# Supplementary Note: Stepwise Substitutions in a Nanobody Against a GntR Family Transcriptional Regulator

The target is a GntR family transcriptional regulator from Actinomycetes; the sequence shown may be a single domain of it.

Target sequence: MFVLIDPTTVTPVFTQIAESIATQIATGTVATGSRLPAAKELADSLGVNVHTVLRAYQELRDDGQVELRRGRGAVVLGVPTAEGVRVAVAQAAAEAKAAGIPIGTLLALIRKEYES

Starting nanobody (VHH) sequence: QVQLQESGGGSVQAGGSLKLSCAASGRTLSKSTMGWFRQAPGQDREFVATIYGGGSTYYADSVKGRFTISRDNAKNTGYLQMNSLKPEDTAVYYCAALVAGEGEDGEDRWYWGQGTQVTVSS

Here is the predicted structure of the unmutated complex.
């Protein structure tokens, strides 16, 4: 599992970790039913405070993407997807590709719309 | 409390090589994530390469196969070996390090170097 952390954004590190994992769950790179690394292991590999990883895992649990179990770590539950959302996302990606819009720009537009 | 100083920049003809160094002081960064970023005139600072605390590496597509990030923990220094340089690689190159916070409330913080100029002539 790969986690990308970008110092050029104002987004907190724990949020970036959570979003990176969420993306990998959504794309199937991290399989449903698998276990995420122990928070200590991931923190050591990323060079971050273990509590930063724990906050990221709690955010994923609060979003329904993982289950946190005492003594068993975080188990991937998946990403709930309504059919209408799936169809809209497919259309937005196709239109952005046709218009030459970079994926980073598309994601920023989606974030702005979702938060409005 | 963490200071980063880049060196090794300069001018080179296209196809040439340079090795950048990023010396850290104030704290040992042996398990910290370190990265290289660059900024060409009139453009935003962009990602080049990272080496994570655990030793794995990741590269921007534009430099993959040409650049190699590494570090020497005994010297508290990170490196960027740049081969097959192109005029498009001309930029100020910045080193950055992510330093983990300590304890339950410690925040992880990024520190930046001052930058070193790389100029690639056609």
């Amino acid at each position: 599992m790969f986690v990308l952390i970008d110092p050029t954004t104002v987004t907190p590190v724990f949020t970036q970790i959570a979003e990176s994992i969420a993306t990998q769950i959504a794309t199937g790179t991290v399989a449903t039913g698998s276990r995420l690394p122990a928070a200590k292991e991931l923190a050591d590999s990323l060079g971050v405070n273990v509590h930063t990883v724990l906050r990221a895992y709690q955010e994923l649990r609060d979003d329904g993407q993982v289950e946190l179990r005492r003594g068993r770590g975080a188990v991937v539950l998946g990403v709930p997807t309504a059919e209408g959302v799936r169809v809209a996302v497919a259309q937005a990606a196709a239109e952005a590709k046709a218009a030459g819009i970079p994926i980073g720009t598309l994601l920023a537009l989606i974030r702005k719309e979702y938060e409005s | 409390q963490v200071q980063l100083q880049e060196s090794g920049g300069g001018s080179v003809q296209a196809g040439g090589s340079l090795k950048l160094s990023c010396a850290a002081s104030g704290r040992t960064l042996s398990k910290s994530t370190m990265g290289w970023f660059r900024q060409a005139p009139g453009q935003d600072r962009e990602f080049v390469a990272t080496i994570y605390g655990g030793g794995s590496t990741y590269y921007a597509d534009s430099v993959k196969g040409r650049f190699t990030i590494s570090r020497d923990n005994a010297k508290n220094t990170g490196y960027l070996q740049m081969n097959s340089l192109k005029p498009e690689d001309t930029a100020v190159y910045y080193c950055a390090a992510l330093v983990a916070g300590e304890g339950e409330d410690g925040e992880d913080r990024w520190y930046w170097g001052q930058g070193t100029q790389v100029t690639v002539s056609s």

No laboratory measurement informs this note: structures and binding outcomes alike are computational predictions. Residues are numbered sequentially along each chain.

## Step 1: Y58F/L98Q

The parent, meaning the best design so far, is here the starting nanobody. Its Y58 (CDR2) packs against target F2 and L4, and its L98 (CDR3) against target I5 and V48. Y58F removes a hydroxyl; L98Q replaces a greasy side chain with a polar one.

Y58F/L98Q: a far worse binder, by prediction. The parent is kept. The model finds no reliable placement for the variant, so no new contacts can be read. Polar Q98 probably suits the I5/V48 surface poorly, but the pair does not separate the two effects.

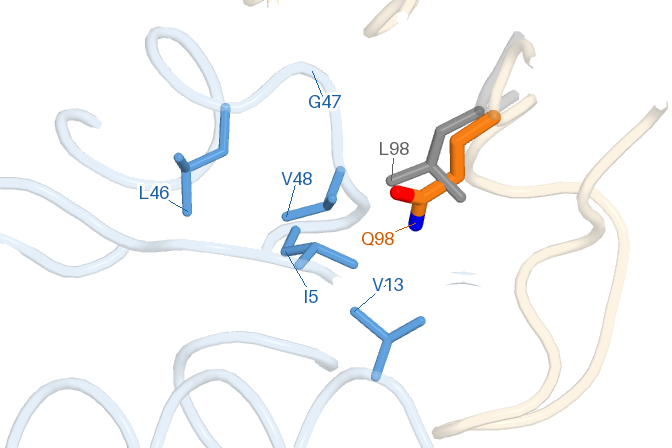
Close-up of L98Q near target I5, L46 and V48, with the old side chain in gray, the new one in orange and target residues in blue. In every panel, a dashed line is a polar contact in that particular model; the text counts only contacts that most of the models share.

## Step 2: A100V

Binder A100, in CDR3, rests its small methyl group on target V48. A100V keeps the position hydrophobic but makes it bulkier.

Binding of the binder after A100V is predicted to be far worse than that of the parent, which stays in place. Again the variant has no dependable modelled pose. As this is a single substitution, the drop belongs to it; the likeliest reason is size, with little room beside V48 for a larger side chain.

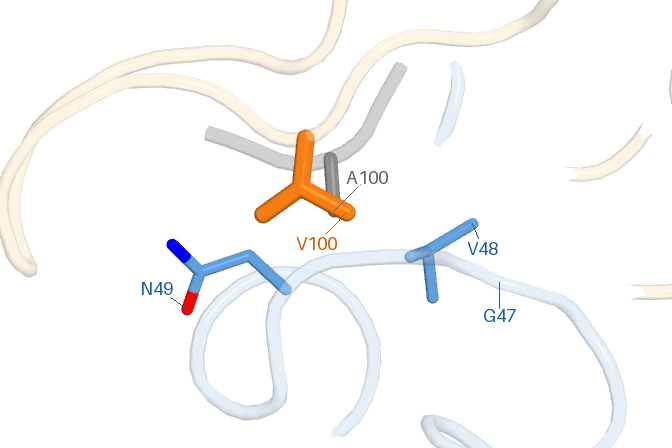
Close-up of A100V with target G47, V48 and N49.

## Step 3: K31R

Binder K31, in CDR1, sits at the edge of the interface, only grazing target G47. K31R preserves the positive charge.

The K31R variant is set against the parent, and its predicted binding is found to be practically indistinguishable. The parent does not change. R31 makes only slight contact with target D44 and G47. A like-for-like charge at a peripheral site plausibly alters little.

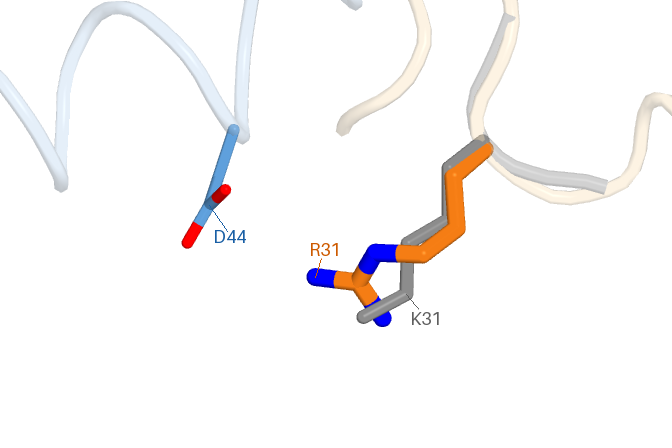
Close-up of K31R with target D44.

## Step 4: Y52F

Binder Y52, in CDR2, packs on target F2 and L46, and its side chain hydrogen-bonds to the backbone of target V3. Y52F deletes the hydroxyl and leaves the ring.

Applied to this binder, Y52F is predicted to be roughly neutral for binding the target, and it is not carried forward. F52 loses the hydrogen bond but packs on F2, V3 and L46. The retained hydrophobic contact probably offsets the lost polar one.

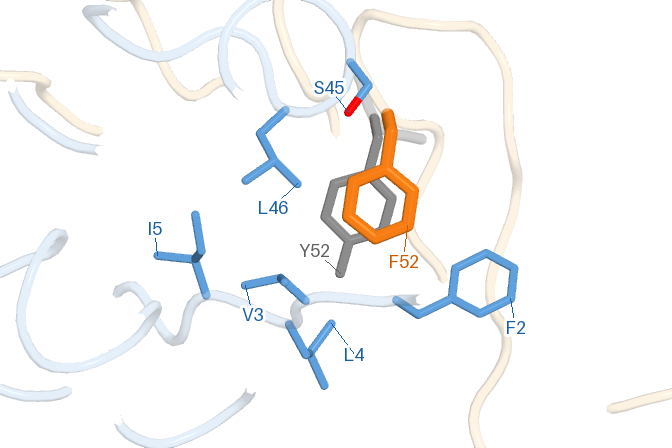
Close-up of Y52F among target F2, V3 and L46.

## Step 5: T33S/D108E/W110Y

Three binder residues change. T33 (CDR1) hydrogen-bonds through its side chain to the backbone of target L46. D108 (CDR3) packs on target V48 and hydrogen-bonds to the N49 backbone and to T52. W110 (CDR3) packs on target I5 and P7.

Taken together, T33S/D108E/W110Y may well bind the target less tightly than the parent, according to the prediction; the parent remains. S33 and E108 keep their hydrogen bonds, and Y110 still packs on I5 and P7, adding V13. Elsewhere, binder F37 loses T8, L98 loses V48 and G103 loses its backbone hydrogen bond to N49. Those losses may matter, but no single substitution can be blamed.

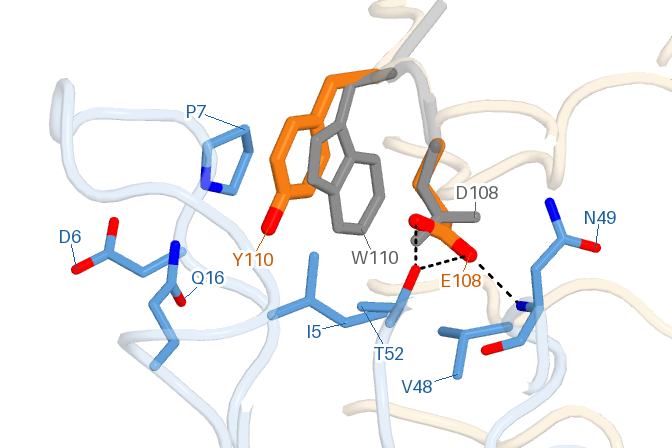
Close-up of D108E and W110Y with target I5, P7, V48, N49 and T52.

## Step 6: L98Q/A100Y

Both CDR3 residues touch target V48 in the parent, and L98 also reaches I5. L98Q brings in polarity, A100Y a large aromatic ring.

For the L98Q/A100Y variant, predicted affinity for the target relative to the parent falls sharply, and the parent is retained. No trustworthy pose emerges. A polar group and a bulky one both seem ill-suited to this hydrophobic patch, though their shares cannot be told apart.

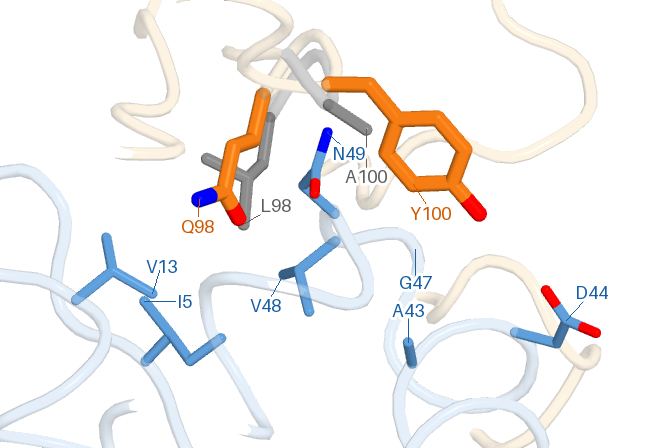
Close-up of L98Q and A100Y near target I5, G47, V48 and N49.

## Step 7: G53R

Binder G53, in CDR2, pairs backbone to backbone with target S45 and has no side chain to offer. G53R adds a long, positively charged one.

G53R: a better binder, by prediction, and R53 enters the parent. The backbone pairing with S45 survives, while the new side chain packs on target D44 and G47. Binder Y52 gains a hydrogen bond to the I5 backbone, although L98 loses its packing on I5 and V48. Attraction between R53 and acidic D44 is a reasonable explanation.

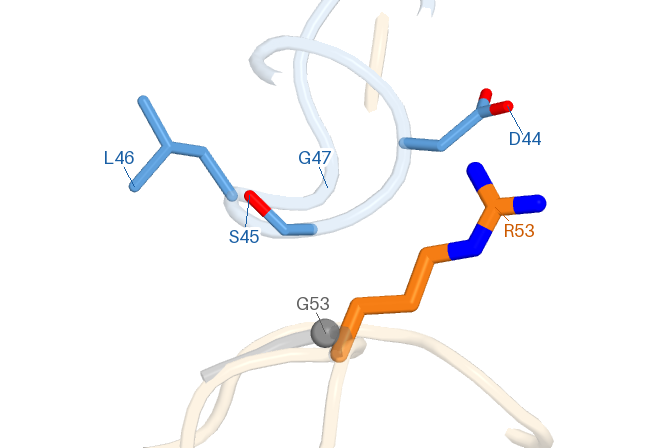
Close-up of G53R with target D44, S45 and G47.

## Step 8: Y52G/E104H

In the current parent, binder Y52 packs on target L46 and hydrogen-bonds to the backbones of V3 and I5. Binder E104, in CDR3, packs on target H51. Y52G strips away a whole side chain; E104H exchanges an acid for an imidazole.

Binding of the binder after Y52G/E104H is predicted to be far worse than that of the parent, which is unchanged. The variant's pose is too uncertain to interpret. Glycine cannot replace tyrosine's side-chain contacts, a probable contributor, but E104H is not tested separately.

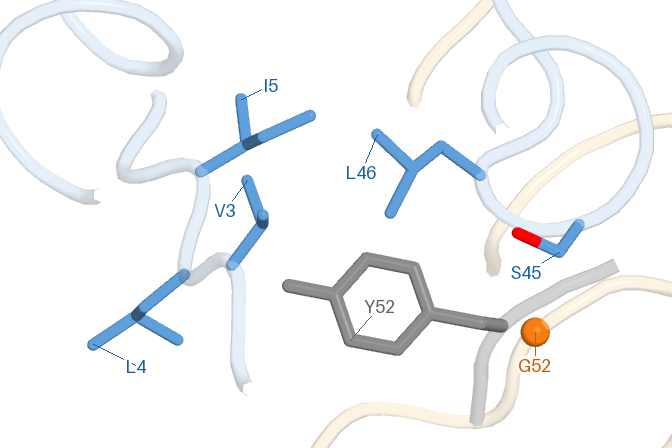
Close-up of Y52G, laid onto the parent's pose, with target V3, I5 and L46.

## Step 9: Y58F/D108R

Binder Y58 packs on target F2. Binder D108 touches V48 and hydrogen-bonds to the N49 backbone and T52. Y58F is a small change; D108R reverses a charge and adds length.

The Y58F/D108R variant is set against the parent, and its predicted binding to the target is found to be far inferior. The parent holds. With no dependable pose, contacts offer no direct explanation; the swap of a short acid for a long base is the more drastic change and may dominate.

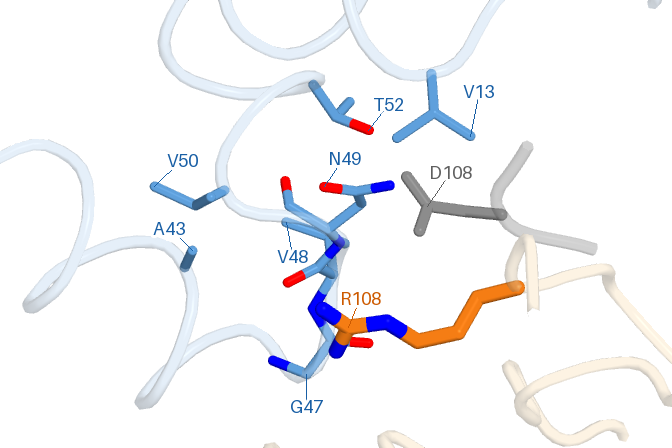
Close-up of D108R, laid onto the parent's pose, with target V48, N49 and T52.

## Step 10: Y52H/R53S/D108N

Here binder Y52 contacts target L46 and the V3 and I5 backbones, R53 packs on D44 and G47, and D108 engages V48, N49 and T52. All three side chains change.

Applied to this binder, Y52H/R53S/D108N is predicted to be strongly detrimental to binding the target, so the parent stands. Yet many contacts persist: H52 loses only the I5 hydrogen bond, S53 bonds to the D44 and S45 backbones, N108 keeps D108's contacts, and L98 regains I5 and V48. The contacts do not account for so large a drop.

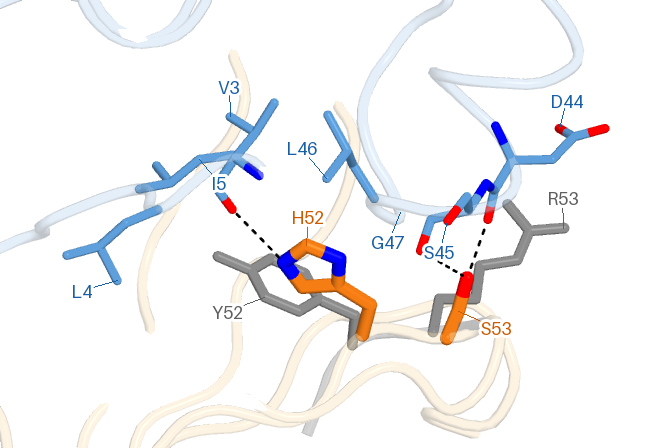
Close-up of Y52H and R53S with target V3, I5, D44, S45 and L46.

## Step 11: R53A/Y58K

Binder R53 packs on target D44 and G47 while its backbone pairs with S45. Binder Y58 packs on target F2. R53A trims the long side chain to a methyl; Y58K trades a ring for a flexible, charged chain.

Taken together, R53A/Y58K may well bind the target more tightly than the parent, in the model's estimate, and both substitutions are carried forward. A53 keeps the backbone pairing but gives up D44 and G47; K58 still packs on F2. Some neighboring contacts disappear, including R45 on T8 and F47 on L4. The contact changes do not explain the gain, and its source within the pair is unresolved.

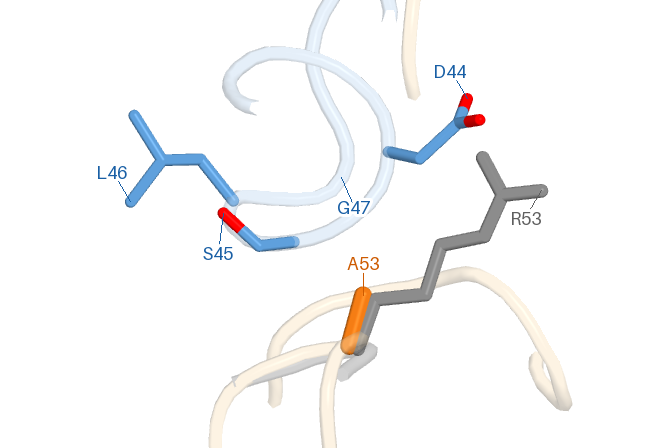
Close-up of R53A with target D44, S45 and G47.

## Step 12: G54I/G106R

Two binder glycines change: G54 (CDR2), whose backbone pairs with target S45, and G106 (CDR3), whose backbone hydrogen-bonds to target N49. Both gain large side chains.

For the G54I/G106R variant, predicted affinity for the target relative to the parent falls steeply; the parent remains. I54 keeps its pairing and packs on S45, while R106 adds contacts with H51. Meanwhile G103 loses N49 and E104 loses H51. Bulk at tight glycine sites may cost more than these added contacts return.

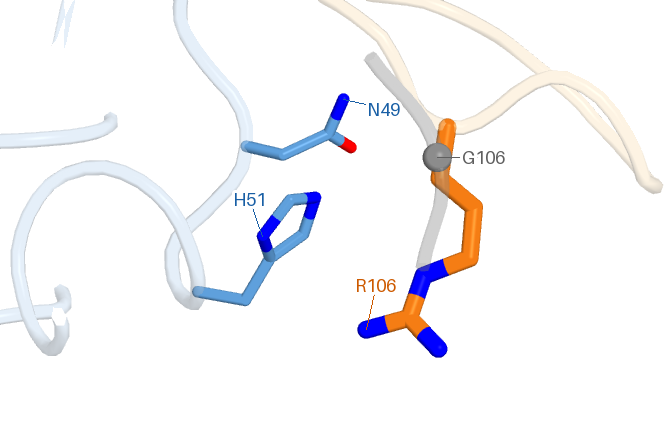
Close-up of G106R with target N49 and H51.

## Step 13: D108S

Binder D108 packs on target V48 and its side chain hydrogen-bonds to the N49 backbone and to T52. D108S substitutes a shorter, uncharged side chain.

D108S: a far worse binder, by prediction, and the parent is kept. S108 only skims the surrounding target residues, without either hydrogen bond. E104 also leaves H51, and a new salt bridge between binder E107 and target R55 evidently does not compensate in the model. Loss of the carboxylate's contacts is the likely cause.

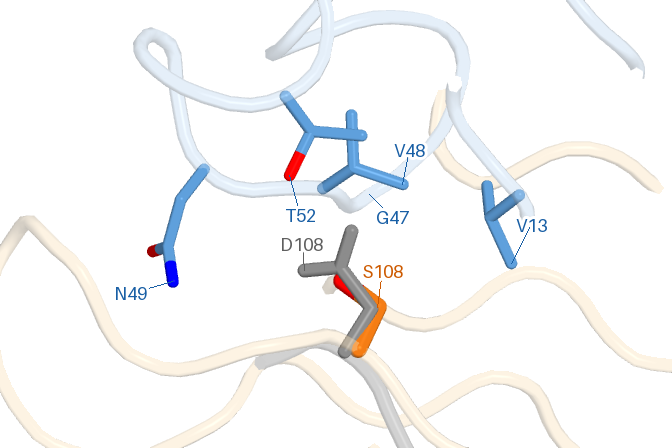
Close-up of D108S with target V48, N49 and T52.

## Step 14: G103T

Binder G103, in CDR3, hydrogen-bonds through its backbone to target N49. G103T adds a branched side chain.

Binding of the binder after G103T is predicted to be worse than that of the parent, which is retained. T103 holds no lasting contact with the target. The added bulk probably disfavors the close approach that glycine permits.

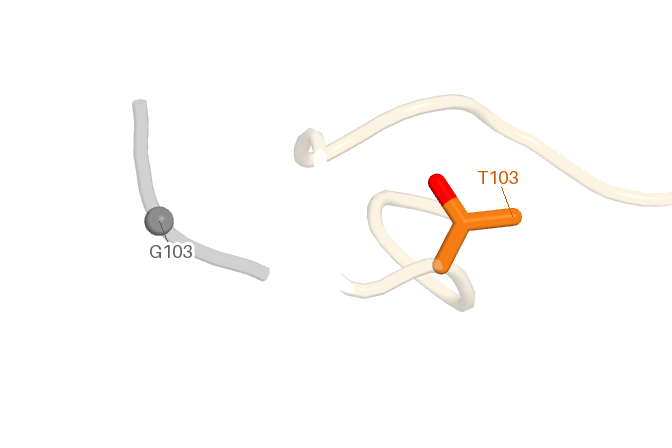
Close-up of G103T, with the old binder laid onto the new pose; no target residue lies close enough to be drawn.

## Step 15: A53P/G103Q/W110A

Binder A53 pairs through its backbone with target S45, G103 does so with N49, and W110 packs on I5 and P7. The substitutions bring in a rigid ring, a longer polar chain and a much smaller side chain.

The A53P/G103Q/W110A variant is set against the parent, and its predicted binding to the target is found to be far inferior. The parent is unchanged. P53 packs on S45 and L46, but the S45 pairing disappears at both 53 and 54; Q103 hardly meets N49, and A110 keeps only P7. Lost backbone pairing and lost aromatic surface both plausibly contribute.

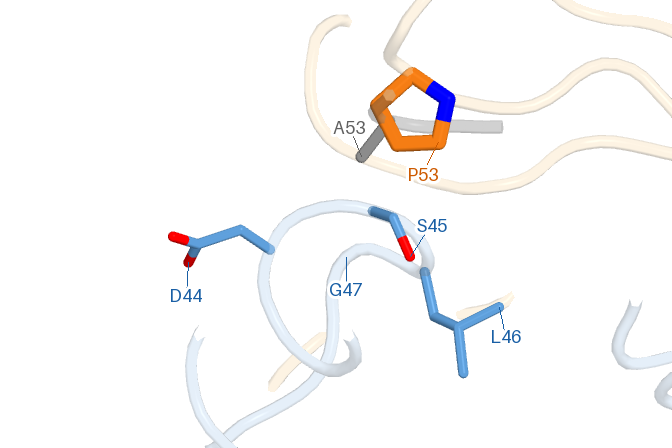
Close-up of A53P with target S45 and L46.

## Step 16: Y52P/E104N

Binder Y52 packs on target F2 and L46 and hydrogen-bonds to the V3 backbone; binder E104 packs on target H51. Y52P and E104N alter both.

Applied to this binder, Y52P/E104N is predicted to be severely detrimental to binding the target, leaving the parent in place. P52 merely brushes S45, and N104 has only faint contact with N49 and H51. Proline's small ring likely cannot cover the hydrophobic surface Y52 reaches, though E104N may share the blame.

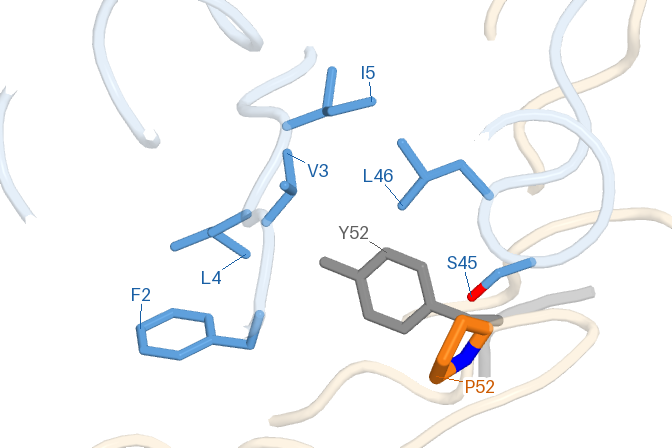
Close-up of Y52P with target F2, V3, S45 and L46.

## Step 17: M34I/Y52L/D105E

Binder M34 (CDR1) and D105 (CDR3) have no stable target contact; Y52 packs on target F2 and L46 and bonds to the V3 backbone. M34I stays hydrophobic, D105E stays acidic, and Y52L swaps an aromatic ring for a branched aliphatic chain.

Taken together, M34I/Y52L/D105E may well bind the target more tightly than the parent, the prediction suggests, and all three join it. L52 keeps F2 but gives up L46 and the hydrogen bond. Binder F47 and T50 now pack on L4, and S56 on F2. This wider hydrophobic contact may help, but the gain cannot be assigned to one substitution.

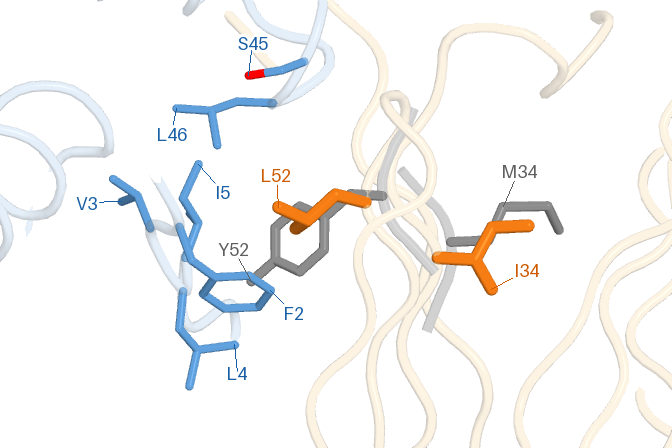
Close-up of M34I and Y52L with target F2, V3, L4 and L46.

## Final design

The best design overall is the one from the last step. It carries M34I, Y52L, G53A, Y58K and D105E relative to the start, and is predicted to bind far better than the starting nanobody.

Final nanobody sequence: QVQLQESGGGSVQAGGSLKLSCAASGRTLSKSTIGWFRQAPGQDREFVATILAGGSTKYADSVKGRFTISRDNAKNTGYLQMNSLKPEDTAVYYCAALVAGEGEEGEDRWYWGQGTQVTVSS

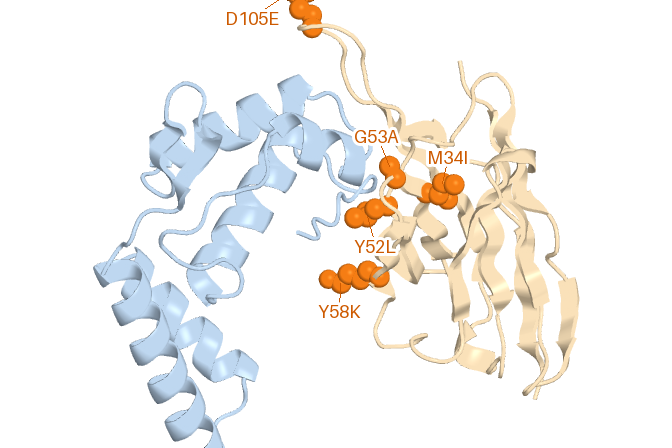
The whole final complex, with the target in pale blue, the binder in pale orange and the side chains that differ from the start as orange spheres.

## What this target wants from a binder

The predictions favor a CDR2 that lays hydrophobic surface on target F2 and L4 while its backbone pairs with S45. Position 52 accepts phenylalanine and, within a favorable trio, leucine, so tyrosine's hydrogen bond seems dispensable; glycine, histidine and proline appear only in losing combinations. Position 53 tolerates arginine or alanine, both of which keep the backbone pairing, whereas proline loses it in a failed trio. Lysine at 58 is compatible with packing on F2.

In CDR3, the clearest requirements are a small alanine at 100, glycine at 103 and aspartate at 108, each supported by a single substitution that is predicted to weaken binding. Hydrophobic L98 and broad, aromatic W110 suit the I5, P7 and V48 surface, and E104 sits well against H51, but evidence for these comes only from combined changes. The same caution applies to keeping glycine at 54 and 106.

What to avoid, then, is bulk at 100 and 103, loss of the acid at 108 and, more tentatively, polarity at 98. Added contacts alone are a poor guide: some variants gain them and are still predicted to bind far worse.